# Mutating a minibinder against bacterial glutaredoxin

Target, a bacterial glutaredoxin: MTLRITLYGRKECCLCDDMKKIVAQVISGIAAEVQEIDVDSLPDLQQQFGGEVPVLFINGRKAFKYRVEAKELKERIGKELRRGR

Starting binder, 92 residues: MRELIRRFRRVLRRLRRELSRFKSEEAEDARELLDAAIIHIEEKGDIRRVRRQLRQLRRNLRFLVKSPEILRIADEHVDELFRIYEEVRRRQ

The binder initially meets the target with two helices. Helix 2 lies against the target's Lys65, Tyr66 and Arg67 and the helical residues Cys14, Leu15 and Asp18. Helix 3 reaches the target's stretch from Arg10 to Cys14 and its loop around Gly51. All structures and outcomes here are computed predictions, and experiments could show something different. Each candidate is built on the baseline, the best design so far.

1. Relative to the baseline, is the candidate with D29W, L33T and Q56Y a tighter or a looser binder? Looser, by prediction. On helix 2, Asp29 forms a salt bridge with target Lys65, and Leu33 rests against target Tyr66. On helix 3, Gln56 hydrogen-bonds to the target backbone at Glu12 and Cys14. The candidate has no reliable pose, and disturbing any of these could be responsible.

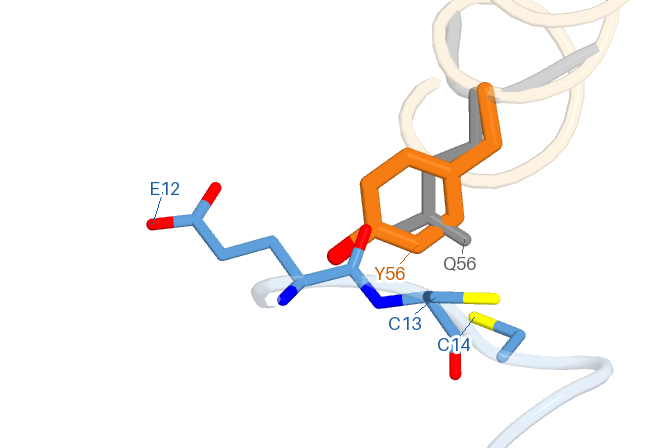
Q56Y overlaid on the baseline pose, with the old side chain gray, the new one orange, and target Glu12, Cys13 and Cys14 blue. These views use one predicted model apiece and draw its polar contacts as dashes; the discussion ignores those that don't recur across predictions.

2. Is R59E positive, negative or null for predicted affinity? Negative, most likely. Arg59 on helix 3 sits near the like-charged target Arg10 but hydrogen-bonds to the backbone of target Glu12. Glutamate cannot donate that bond, which may outweigh any relief of repulsion, although its placement is uncertain.

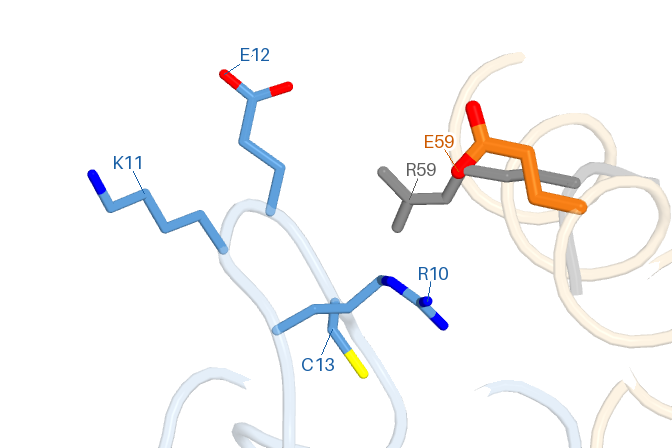
R59E with target Arg10, Lys11, Glu12 and Cys13.

3. Do L33W, Q56R and F63T together favour binding or disfavour it? They disfavour it, as modelled. Larger side chains replace Leu33 beside target Tyr66 and Gln56 beside target Cys14, while helix 3 loses the ring that lies against target Gln46 and Gly50. Crowding and lost packing are both plausible, but no dependable pose emerges.

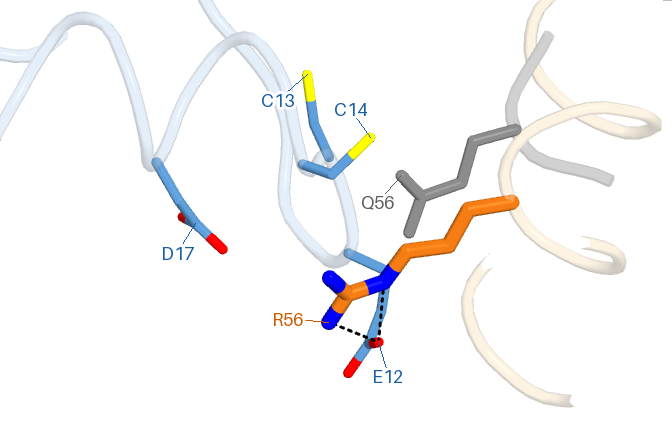
Q56R with target Glu12, Cys13, Cys14 and Asp17.

4. What is the binding outcome of L64Y? A predicted reduction. Leu64 on helix 3 sits against target Gly51. A bulkier, more polar tyrosine may fit poorly so close to the target backbone, though its contacts cannot be established.

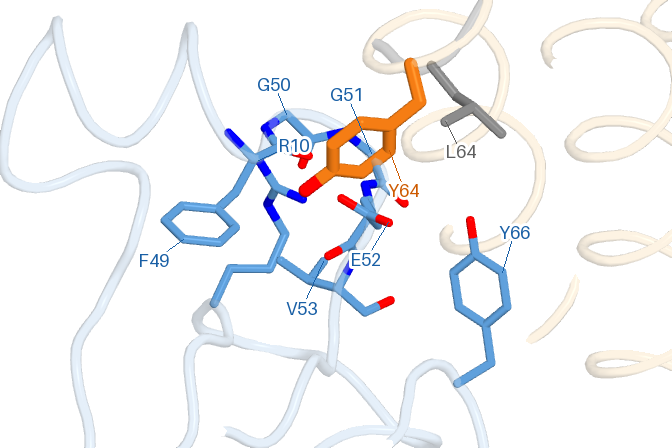
L64Y overlaid on the baseline pose, near target Gly50, Gly51 and Tyr66.

5. Would you agree that R49D, R52E and N60H make a better binder than the baseline? Yes, it is predicted to bind far better. Loop position 49 has no steady target contact before or after. On helix 3, the new Glu52 approaches the like-charged target Glu12, and position 60 trades a hydrogen bond to target Arg10 for light contact with target Leu15, Gly51 and Val53. Binder Ala36 also gains packing against Leu15. Removing two arginines may suit a site bearing Arg10 and Lys11, but no single mutation can be credited. All three carry forward.

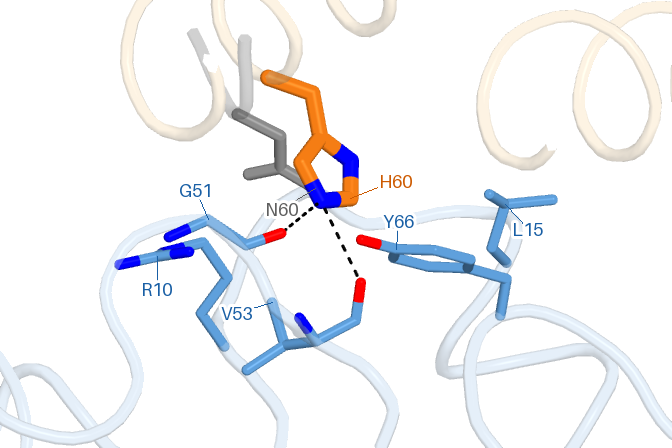
N60H with target Arg10, Leu15, Gly51 and Val53.

6. What would you expect from L33W, Q56L and L64N? Expect much weaker binding. Leucine cannot keep Gln56's hydrogen bond to the backbone of target Cys14, and the leucines against target Tyr66 and Gly51 are both replaced. Without a trustworthy pose, the cause stays open.

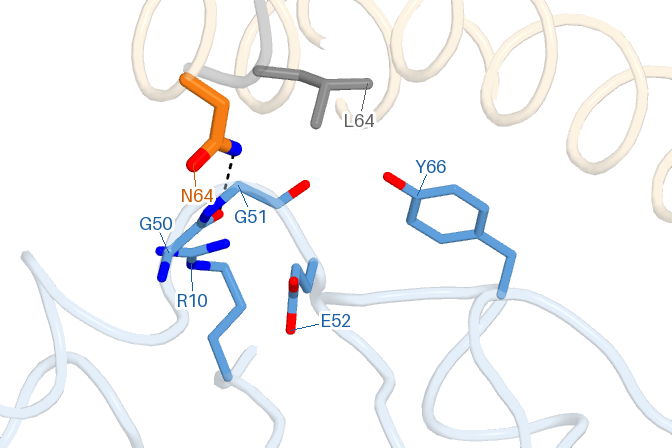
L64N with target Gly50, Gly51 and Tyr66.

7. Does I47V give a tighter or a looser binder than the baseline? Far looser, by prediction. Neither side chain at this loop position makes a lasting target contact, so contacts do not explain the result. The lost methyl group might support the binder's own fold.

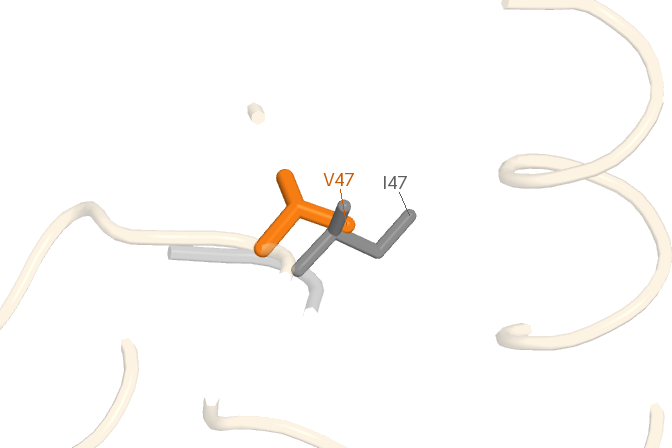
I47V, with no target residue close enough to draw.

8. How would you rate E32V, R59K and H60F for affinity: positive, negative or null? Strongly negative, as computed. In the baseline, Glu32 on helix 2 leans on target Tyr66, Arg59 grazes target Glu12, and His60 brushes target Leu15, Gly51 and Val53. Making two polar positions hydrophobic may be costly, but the candidate cannot be placed reliably.

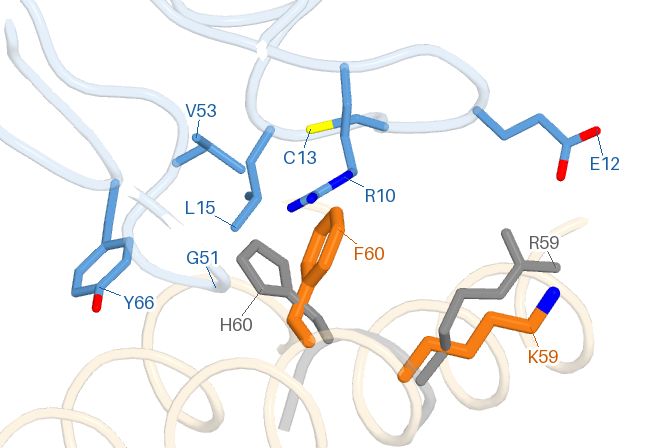
H60F and R59K overlaid on the baseline pose, with target Glu12, Leu15, Gly51 and Val53.

9. Do D29P, L33K and A37L favour binding or disfavour it? They are predicted to disfavour it heavily. Proline removes the salt bridge to target Lys65 and may distort helix 2. Lysine puts a charge where Leu33 meets target Tyr66, and leucine enlarges a residue just reaching target Leu15. No convincing pose shows which matters.

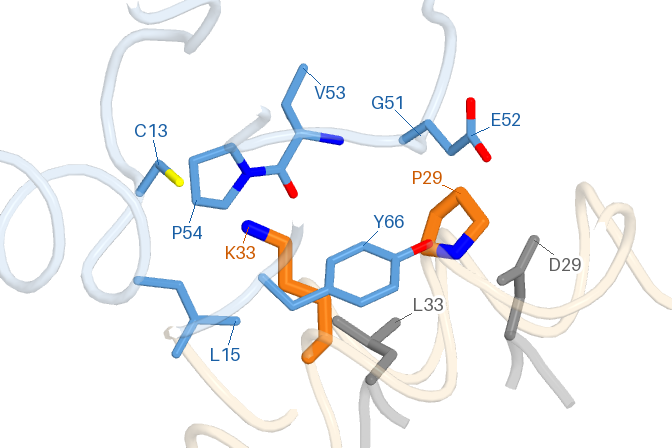
D29P and L33K overlaid on the baseline pose, with target Glu52, Val53 and Tyr66.

10. What does E43V do to binding? It brings a large predicted reduction. Glu43 on helix 2 forms a salt bridge with target Arg67, whereas valine makes no steady contact. That pairing appears to be worth more than any repulsion from nearby target Glu69.

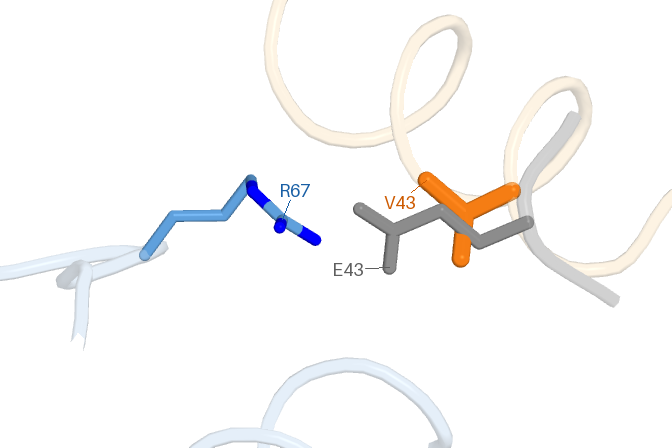
E43V with target Arg67.

11. Would you agree that D35E, D46H and H60Q improve on the baseline? No, this candidate is modelled to bind worse. Positions 35 on helix 2 and 46 in the loop make no stable target contact either way. Gln60 replaces histidine's light contacts with hydrogen bonds to the target backbone at Gly51 and Val53, an apparent gain that leaves the decline unexplained.

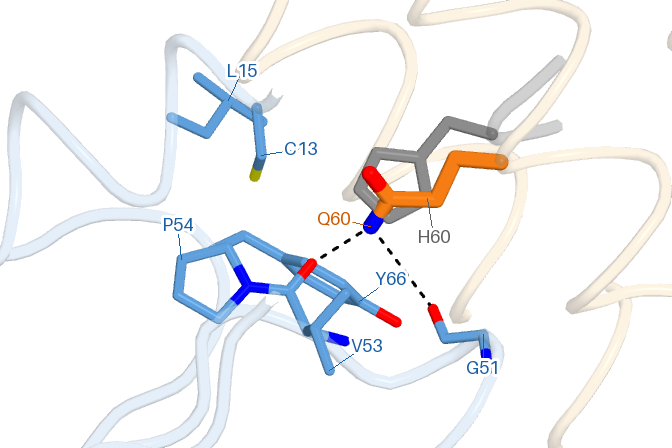
H60Q with target Leu15, Gly51, Val53 and Tyr66.

12. What would you expect from A37L alone? Expect stronger binding, probably. On helix 2, Ala37 only grazes target Leu15, while leucine lightly touches both Cys14 and Leu15. The pose shifts: binder Asp29 gains packing and a hydrogen bond with target Tyr66, and binder Asp49 settles against Cys14. Binder Gln56 loses its bond to Cys14, and Phe63 and Leu64 lose packing on target Arg10 and Gly51, respectively. The benefit may come from this reseating around a hydrophobic patch. A37L carries forward, which suggests that candidate 9's loss involves D29P or L33K.

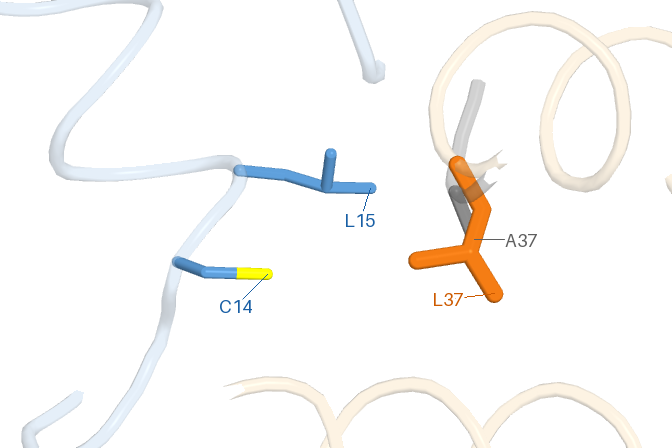
A37L with target Cys14 and Leu15.

13. Is the candidate with D29L, D49W and E52H a tighter or a looser binder? Much looser, by prediction. Binder Asp29 pairs with target Lys65, Asp49 rests on target Cys14, and binder Glu52 now forms a salt bridge with target Arg10. Losing both charge pairs and adding bulk could explain the drop, though the new pose is unresolved.

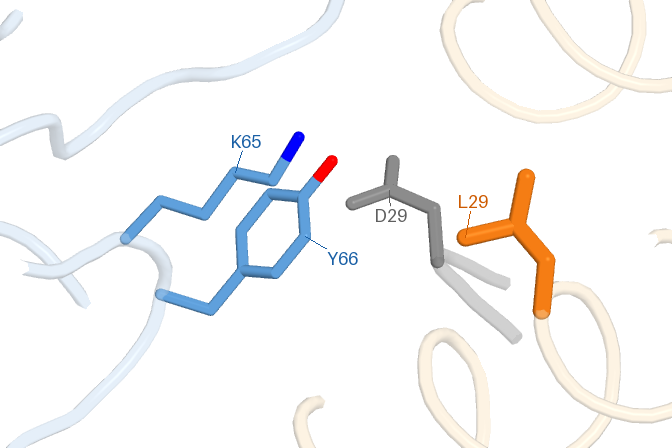
D29L overlaid on the baseline pose, with target Lys65 and Tyr66.

14. Are E52S, Q53D and Q56E together positive, negative or null for predicted affinity? Negative, most likely. Along helix 3, Ser52 loses the salt bridge to target Arg10 but bonds to the target backbone at Lys11 and Glu12. Asp53 keeps glutamine's backbone bond to target Cys14 but loses its packing there. Glu56 takes over Arg10 and gives up backbone bonds to target Gly51 and Val53. Binder Asp29 also releases target Tyr66. These losses may outweigh the new bonds.

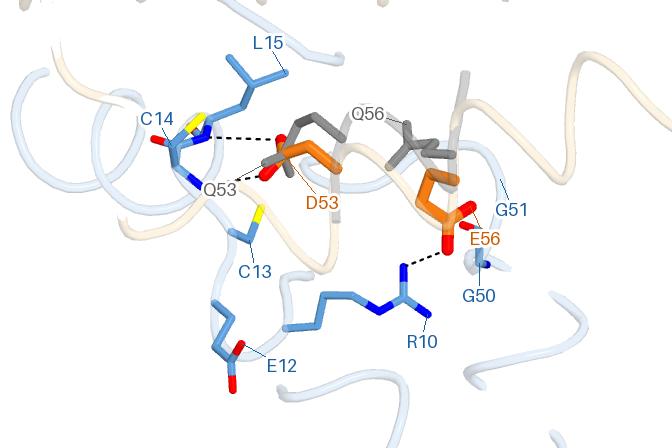
Q53D and Q56E with target Arg10, Cys14, Leu15 and Gly51.

15. Do Q53N, S67F and D75E favour binding or disfavour it? They favour it, as modelled. The shorter Asn53 keeps the backbone bond to target Cys14 and the packing on Cys14 and Leu15, but no longer rests on Cys13. Binder His60 gains a backbone bond to target Gly51, while Gln56 loses packing there. Positions 67 in a loop and 75 on helix 4 have no steady target contact before or after. Helix 3 may fit better, but the mutations' effects cannot be separated. All three carry forward.

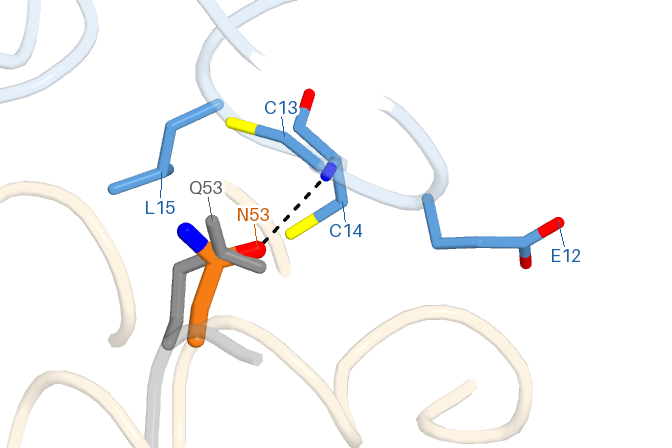
Q53N with target Glu12, Cys13, Cys14 and Leu15.

16. What is the binding outcome of D29I, L37V and I39Q? A large predicted reduction. Helix 2 loses the carboxylate that engages target Lys65 and Tyr66, has a shorter side chain facing target Leu15, and turns polar where Ile39 lies along target Arg67. Any of these could contribute, and no reliable pose is found.

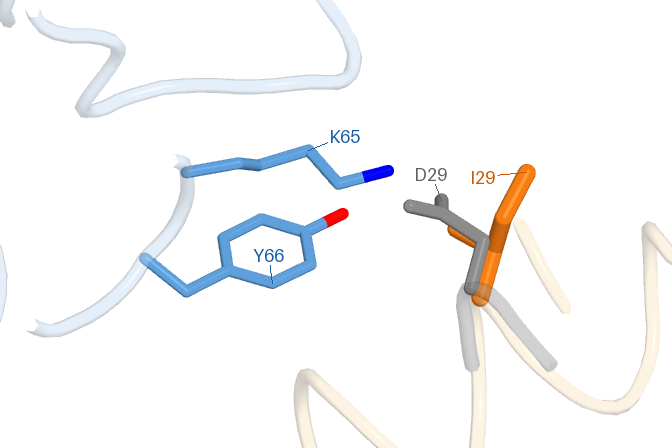
D29I with target Lys65 and Tyr66.

The best design overall is candidate 15, predicted to bind far better than the start. It carries A37L, R49D, R52E, Q53N, N60H, S67F and D75E.

Final sequence: MRELIRRFRRVLRRLRRELSRFKSEEAEDARELLDALIIHIEEKGDIRDVRENLRQLRRHLRFLVKFPEILRIAEEHVDELFRIYEEVRRRQ

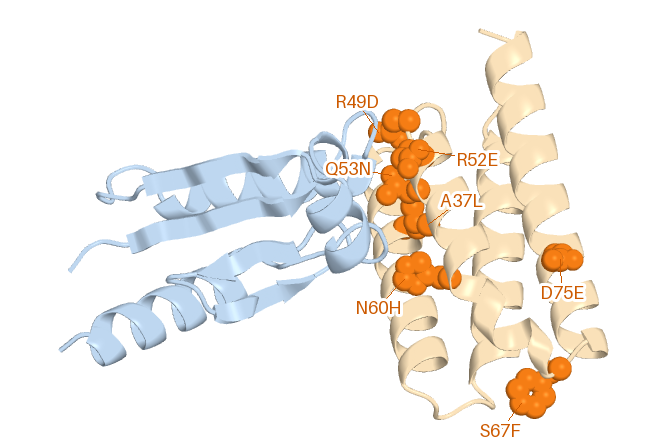
The final complex, with the target pale blue, the binder pale orange, and side chains that differ from the start as orange spheres.

For this target, the predictions favour a helix 2 with a hydrophobic middle and acidic ends. Binder Asp29 and Glu32 pair with target Lys65, and Glu43 with target Arg67. Between them, Leu33, Ala36, Leu37 and Ile39 cover target Tyr66, Leu15 and Arg67, while His40 hydrogen-bonds to target Asp18. Single mutations directly support glutamate at 43 and leucine at 37.

On helix 3, they favour polar side chains: an acid at 52 for target Arg10, and hydrogen-bonding residues at 53, 56 and 60 for the target backbone at Cys14, Gly51 and Val53. They argue against removing the acid at 43, reversing the charge at 59, placing tyrosine at 64 or trimming Ile47. Replacing Asp29 or Leu33 also looks risky, although those changes appear only alongside other mutations.